The starting design is an 86-residue minibinder with four helices, set against a DUF6475 domain-containing protein from Caudoviricetes. Every structure and binding outcome here is a computed prediction, and none has been measured.

Target: MIDQDKAAFRDMMMAAGEVYGREITKPLLQMYFAALTQASIEQVQEAMMAHMQNPDSGQFFPKPADLIKQMIGTTKQQDAAIEDKAAIAWACIERDIRRIGSYGTLKLDDKQALATVKAMGGWQSICQTEISKMEWKRKEFIRMYETFERMPLDALPSSLPGLVELSEVKRSGPVALNNLALGLAKWKGRNDGE

Starting binder: SNKEKEESMANLYKIFESLLDPSKVNLSLEEILEILKKASPSLVFEVGEKLLNDPKYAGDEEAKFIIEVMQDNAIVVAIQIQAAQQ

Backbone model:
């Protein structure tokens, strides 16, 4: 979506809000617009309609991930299989936290699990997770794995380097979170200056 | 470092509070950009989990919804960062 789509996006979100009994605030519109910026307004509108027609999840106002799921068009059976795969993948990651640790190179047949760990900040970050926060890390992994399974990358990592191997690798900064912040700030500025 | 993580978490908490109650916390664009420059999507998700478990928001379904939307945004951003590195 582009800035010219904001009015159509707002109108769609306001109409959906009336259907579900949800107040649609400016911060909410901005969060959704930022999360869905790579989709066309037509794709987002079609996803909203498809979500409303879903007899299982369509009872609730869709989160951004629910709309992404509709854009891909996965069936209930495919969704259940994705959930099972995510749980199995996490079991493998948790096993390897204990077995390999942060110094060893993570290698898995499940390349999507490797991509998910990389997107979460890498192998060292997951290995350093406190036991008390492991359930939060599991929740993050499951949600991100399921999103990756619906939107697969063209190139997946074959391994994730441990500390012995990592000396030559430079980590990237969080540049894409700046785009979210710019979206939020544009929305605040529009409210104040309108 | 552990100190940098704690500082980033505190600043992210201000972003969430600004979204949940802008009358109490209303960050400028520059402040938001500076905070997110040092943050990671995984840290945004973790702060969201802390807020979902905070008694302040217990039973507040609107706050829960907004926090979960922000967590979804963090997940989508993390995937987009990885796609851009290909």
């Amino acid at each position: 979506m582009i800035d010219q789509d904001k009015a159509a996006f707002r109108d769609m979100m306001m109409a959906a809000g009336e259907v579900y009994g949800r107040e649609i605030t400016k911060p909410l519109l901005q969060m959704y617009f930022a999360a869905l910026t790579q989709a066309s307004i037509e794709q987002v509108q079609e996803a909203m309609m498809a979500h409303m027609q879903n007899p299982d999840s369509g009872q609730f106002f869709p989160k951004p991930a629910d709309l992404i799921k509709q854009m891909i068009g996965t069936t209930k059976q495919q969704d259940a299989a994705i959930e099972d795969k995510a749980a199995i993948a996490w079991a493998c990651i948790e096993r390897d936290i204990r077995r390999i640790g942060s110094y060893g190179t993570l290698k898995l047949d499940d390349k999507q699990a490797l991509a998910t760990v990389k997107a979460m900040g890498g192998w060292q970050s997951i290995c350093q997770t406190e036991i008390s926060k492991m359930e939060w890390k599991r929740k993050e992994f499951i949600r991100m794995y399921e999103t990756f399974e619906r939107m697969p990358l063209d190139a997946l990592p074959s391994s994730l380097p441990g500390l012995v191997e990592l000396s030559e690798v430079k980590r990237s900064g969080p540049v894409a979170l700046n785009n979210l912040a710019l979206g939020l700030a544009k929305w605040k500025g529009r409210n104040d200056g309108e | 470092s552990n100190k940098e993580k704690e500082e980033s978490m505190a600043n992210l908490y201000k972003i969430f509070e600004s979204l949940l109650d802008p009358s109490k916390v209303n960050l400028s664009l520059e402040e938001i950009l500076e905070i997110l420059k040092k943050a990671s999507p995984s840290l945004v998700f973790e702060v969201g989990e802390k807020l979902l478990n905070d008694p302040k928001y217990a039973g507040d379904e609107e706050a829960k919804f907004i926090i979960e939307v922000m967590q979804d945004n963090a997940i989508v951003v993390a995937i987009q960062i990885q796609a851009a590195q290909q």

Binder helix 4 supplies much of the interface, lying between the target's Met31, Ala35 and Pro64 and the target helix that carries Arg143, Met144 and Thr147. Helix 3 rests against target Trp136 and Glu140, helix 2 meets the target's C-terminal stretch, and helix 1 reaches target Pro27. Each mutant is made from, and compared with, the working design, meaning the best sequence so far.

## Mutant 1: positions 37 and 75

Lysine 37 changes to threonine and isoleucine 75 to phenylalanine. Binder Lys37, in helix 2, only grazes target Pro174 and Asn178, while binder Ile75, in helix 4, sits against target Arg143, Met144 and Thr147.

The prediction places this pair far below the working design. No reliable bound structure emerges. The ring may be too bulky for the space at position 75, though the two changes cannot be separated.

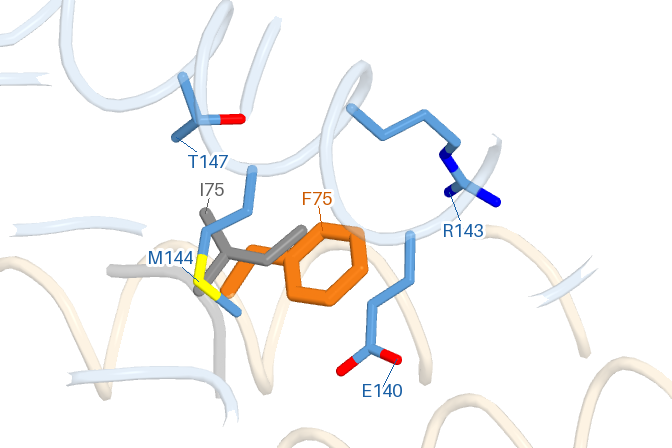
Isoleucine 75 to phenylalanine, with the old side chain gray, the new one orange, and target Glu140, Arg143, Met144 and Thr147 blue. Here and below, any dashes link polar atoms that lie close in one sampled model; the text follows the consensus of the predictions, so the two can differ.

## Mutant 2: positions 39 and 72

Alanine 39 changes to tryptophan and aspartate 72 to phenylalanine. Binder Ala39, in helix 2, just brushes target Pro174. Binder Asp72, in helix 4, touches target Pro64, hydrogen-bonds to the target's Ala65 backbone and forms a salt bridge with target Arg143.

According to the structural model, these changes greatly decrease binding. The binder's placement becomes uncertain. A phenyl ring can make neither of aspartate's polar interactions, which is a plausible cause, although the tryptophan may contribute.

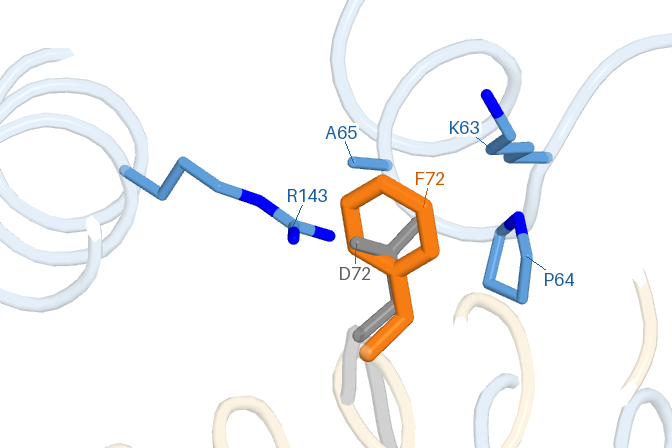
Aspartate 72 to phenylalanine, overlaid on the earlier pose, with target Lys63, Pro64, Ala65 and Arg143.

## Mutant 3: position 75

The only change is isoleucine 75 to glutamine, replacing the side chain that lies against target Arg143, Met144 and Thr147.

Put simply, this binder is predicted to stick less tightly. There is no dependable pose to inspect, but a polar amide probably suits this patch poorly, since even arginine offers a greasy stem for packing.

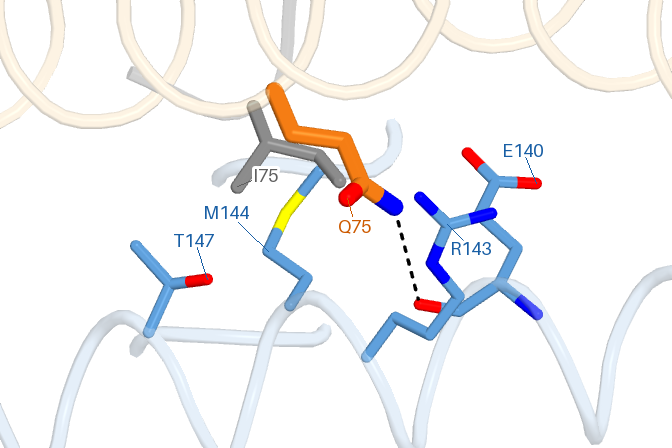
Isoleucine 75 to glutamine beside target Glu140, Arg143, Met144 and Thr147.

## Mutant 4: position 73

Asparagine 73 changes to leucine in helix 4. The asparagine touches target Met31 and hydrogen-bonds to its backbone.

The change makes predicted binding much stronger, and this becomes the working design. Binder Leu73 covers target Met31, Ala34 and Ala35, a nonpolar surface that likely rewards hydrocarbon packing more than a hydrogen bond. The pose also shifts, bringing binder Ile32 onto target Met31 and binder Pro41 onto target Met144. Target Lys133 loses both a repulsive neighbor, binder Lys5, and a salt bridge to binder Glu46.

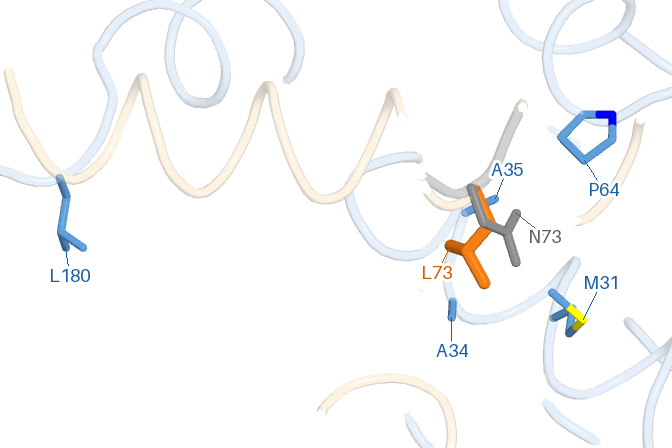
Asparagine 73 to leucine among target Met31, Ala34, Ala35 and Pro64.

## Mutant 5: positions 19 and 73

Leucine 19 changes to arginine and leucine 73 to isoleucine. Binder Leu19, in helix 1, contacts target Pro27, Leu28 and Met31, and binder Leu73 contacts target Met31, Ala34 and Ala35.

Within the binder, these changes sharply decrease predicted affinity. No convincing complex is modelled. Putting a charge on a hydrophobic patch seems the likelier problem, but isoleucine's different branching could also matter.

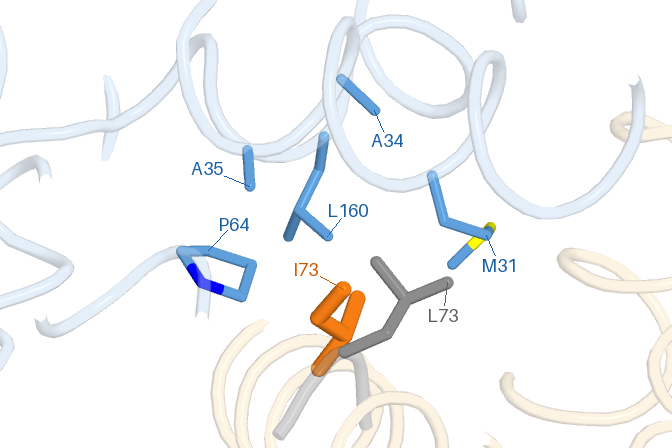
Leucine 73 to isoleucine near target Met31, Ala34, Ala35 and Pro64.

## Mutant 6: positions 49 and 72

Glutamate 49 changes to arginine and aspartate 72 to leucine. Binder Glu49, in helix 3, leans on and hydrogen-bonds to target Trp136. Binder Asp72 links the target's Pro64 and Ala65 to its Arg143.

The computed ranking puts this mutant far below the working design, with no trustworthy pose. Leucine resembles aspartate in shape, so the missing carboxylate is a reasonable suspect. The new arginine might also repel target Lys133.

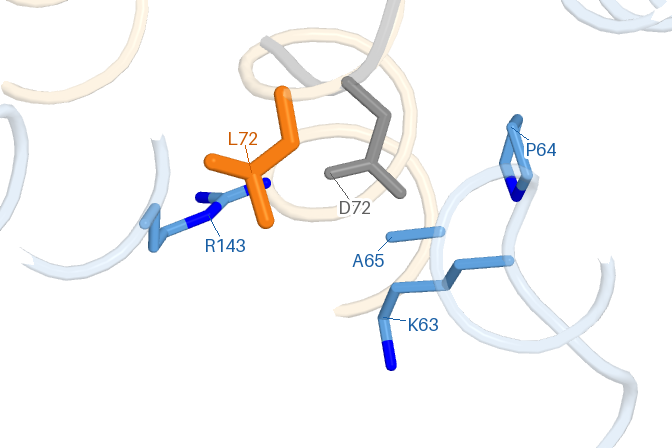
Aspartate 72 to leucine, overlaid on the earlier pose, with target Lys63, Pro64, Ala65 and Arg143.

## Mutant 7: positions 73 and 83

Leucine 73 changes to valine and alanine 83 to lysine. The leucine rests on target Met31, Ala34 and Ala35. The alanine, late in helix 4, scarcely reaches target Leu153, Asn179 and Leu180.

According to the model, the pair increases binding, and both changes enter the working design. Binder Val73 keeps target Met31 and Ala35 and trades Ala34 for Pro64. Binder Lys83 lies along target Met151 and hydrogen-bonds to the target's Pro152 backbone. Elsewhere, binder Ser18, Leu27 and Leu29 pick up target Pro27, Gln30 and Phe33, respectively. The gain could reflect valine's compact fit, lysine's reach, or both.

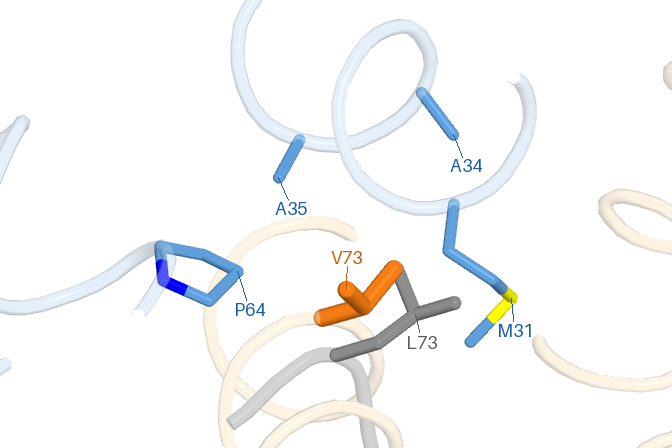
Leucine 73 to valine with target Met31, Ala34, Ala35 and Pro64.

## Mutant 8: positions 73 and 79

Valine 73 changes back to leucine, and isoleucine 79 to tyrosine. The valine touches target Met31, Ala35 and Pro64, and the isoleucine, further along helix 4, touches target Thr147, Phe148 and Met151.

In plain terms, this binder is expected to hold less tightly. Binder Leu73 resumes its former contacts, while binder Tyr79 exchanges target Thr147 for Leu153. The contacts just gained by binder Ser18, Leu27 and Leu29 disappear. Extra bulk at either position may disturb how the binder sits.

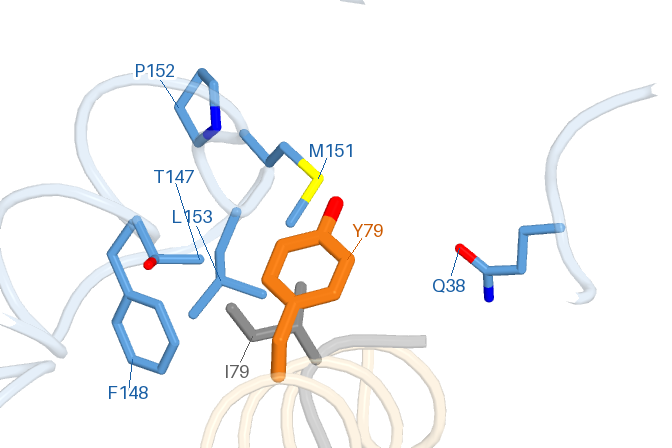
Isoleucine 79 to tyrosine beside target Thr147, Phe148, Met151 and Leu153.

## Mutant 9: positions 29 and 62

Leucine 29 changes to phenylalanine and glutamate 62 to aspartate. Binder Leu29, in helix 2, meets target Gln30, Phe33 and Ala34. Binder Glu62, in helix 4, forms a salt bridge with target Arg22.

The changes make predicted binding little different, so the working design stays. Both new side chains keep the same partners, which probably explains the tolerance. Binder Leu27 loses its backbone hydrogen bond to target Gln30, and binder Leu33 leaves target Ala34, at no evident net cost.

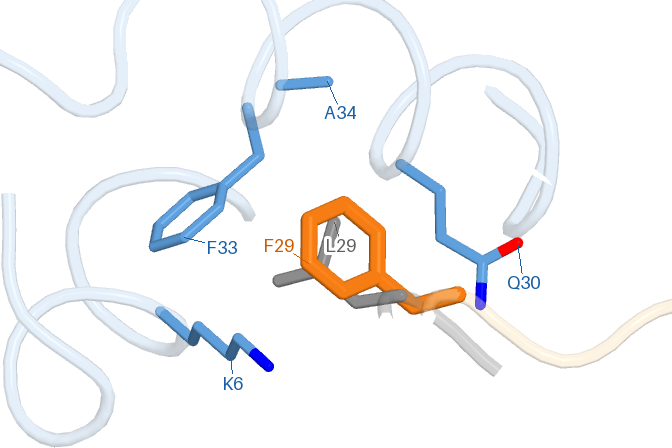
Leucine 29 to phenylalanine near target Lys6, Gln30, Phe33 and Ala34.

## Mutant 10: position 72

Here aspartate 72 changes to phenylalanine alone. The aspartate sits against target Pro64 and Ala65, bonding to the latter's backbone and pairing with target Arg143.

This change in the binder greatly lowers its computed affinity. The ring contacts target Ala35, Pro64, Ala65, Ile68 and Thr147, but the hydrogen bond and salt bridge are gone. Binder Glu68 also loses its packing with target Lys63 and its backbone hydrogen bond to target Arg143. Broader packing apparently cannot replace a well-placed carboxylate, consistent with mutants 2 and 6.

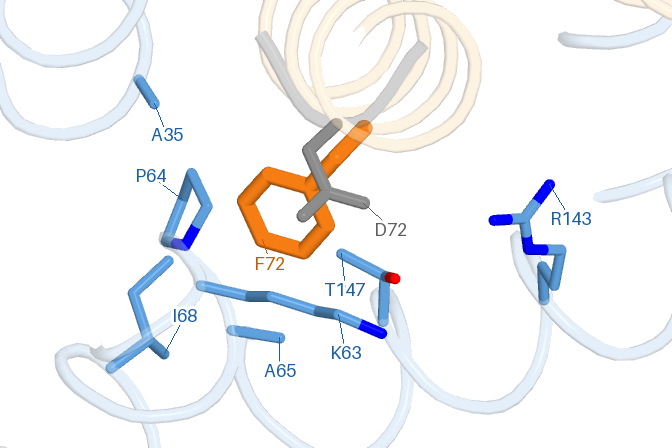
Aspartate 72 to phenylalanine among target Ala35, Pro64, Ala65, Ile68, Arg143 and Thr147.

## Mutant 11: positions 29 and 49

Leucine 29 changes to phenylalanine and glutamate 49 to isoleucine. The leucine contacts target Gln30, Phe33 and Ala34. The glutamate now rests on target Trp136 and Lys133, forming a salt bridge with the latter.

The prediction places this mutant about level with the working design, which is retained. Binder Phe29 keeps leucine's partners, with the same losses nearby as in mutant 9. Binder Ile49 holds only target Trp136, suggesting that this salt bridge is dispensable.

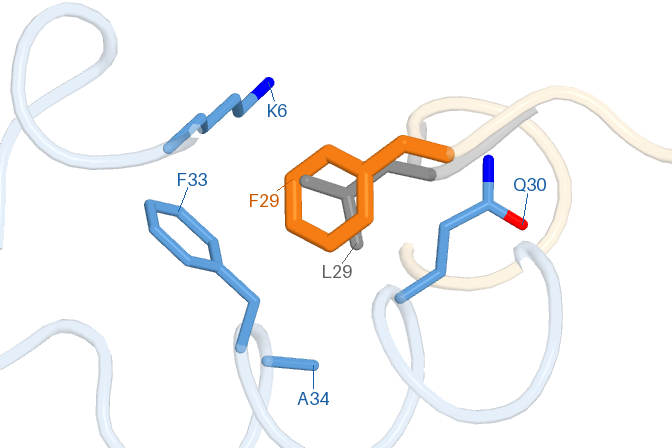
Leucine 29 to phenylalanine with target Lys6, Gln30, Phe33 and Ala34.

## Mutant 12: positions 22 and 72

Proline 22 changes to tryptophan and aspartate 72 to valine. Binder Pro22, in a loop, touches target Thr25 and Pro27, and binder Asp72 engages target Pro64, Ala65 and Arg143.

The structural model indicates a large decrease in binding and cannot place the binder with confidence. Given mutant 10, losing the carboxylate is probably enough, though replacing proline may also unsettle the loop.

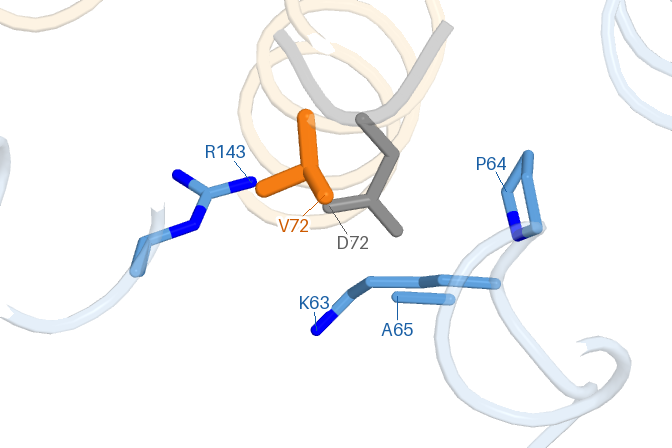
Aspartate 72 to valine, overlaid on the earlier pose, with target Lys63, Pro64, Ala65 and Arg143.

## Mutant 13: position 45

Phenylalanine 45 changes to leucine in helix 3, where the ring lies across target Glu140 and Arg143.

Put simply, the predicted grip loosens. Binder Leu45 keeps both partners and adds target Met144, while binder Leu29 leaves target Ala34 and binder Glu49 loses its salt bridge. These contacts do not clearly explain the drop. Perhaps a flat ring covers the long target side chains better.

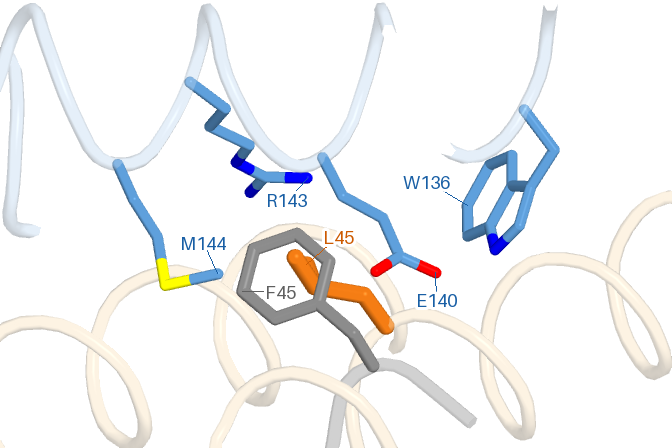
Phenylalanine 45 to leucine beside target Trp136, Glu140, Arg143 and Met144.

## Mutant 14: positions 18 and 79

Serine 18 changes to threonine and isoleucine 79 to glutamate. The serine, in helix 1, touches target Pro27, and the isoleucine covers target Thr147, Phe148 and Met151.

Together they make modelled binding weaker. Binder Thr18 still meets target Pro27, but binder Glu79 retains only target Met151, and binder Leu27 and Leu29 lose contacts too. A charge on this largely nonpolar patch is the likelier cause, though it is not tested alone.

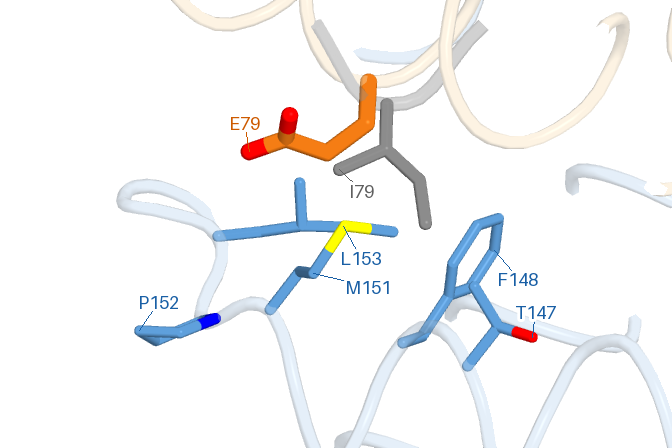
Isoleucine 79 to glutamate near target Thr147, Phe148, Met151 and Leu153.

## Mutant 15: positions 65 and 80

Phenylalanine 65 changes to tyrosine and glutamine 80 to isoleucine, both in helix 4. The phenylalanine nestles against target Arg22, Phe61 and Lys63. The glutamine touches target Gln38 and hydrogen-bonds to the target's Ala35 backbone.

Within the binder, the pair reduces expected affinity. Binder Tyr65 adds target Leu28 and a hydrogen bond to target Tyr32, while binder Ile80 gives up glutamine's contacts for target Leu160. The pose shifts, separating binder Val73 from target Ala35 and breaking binder Gln86's hydrogen bonds to the target backbone. These losses may outweigh the gains, but either change could be responsible.

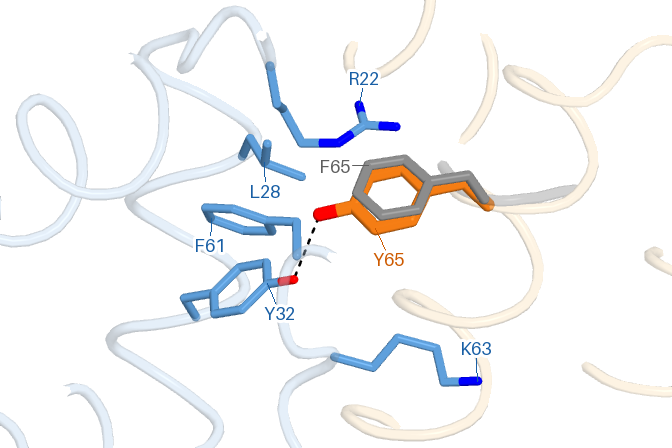
Phenylalanine 65 to tyrosine among target Arg22, Leu28, Tyr32, Phe61 and Lys63.

## What the predictions favor

The best design is mutant 7, predicted to bind far better than the start. Its net changes are asparagine 73 to valine and alanine 83 to lysine.

Final binder: SNKEKEESMANLYKIFESLLDPSKVNLSLEEILEILKKASPSLVFEVGEKLLNDPKYAGDEEAKFIIEVMQDVAIVVAIQIQKAQQ

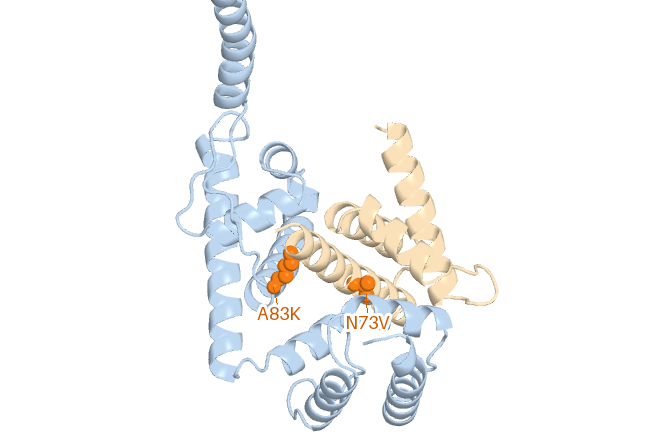
The final complex, with the target pale blue, the binder pale orange, and side chains that differ from the start as orange spheres.

The predictions favor an interface carried by binder helix 4, with aspartate at 72 joining the target's Ala65 backbone and Arg143. Around that anchor they favor aliphatic side chains: valine or leucine at 73 against target Met31 and Ala35, and isoleucine at 75 and 79 along the target surface from Arg143 to Met151. Phenylalanine is preferred to leucine at binder position 45. Binder Lys83, Leu19, Phe65 and Gln80 look worth keeping, although their evidence, like that for Ile79, comes only from paired changes. Binder positions 29, 49 and 62 appear more forgiving.

The predictions argue most strongly against a hydrophobic replacement for binder Asp72, even one that touches more of the target. They also discourage polar side chains at binder positions 73 and 75 and, less directly, charges at 19 or 79 and large rings at 75 or 79.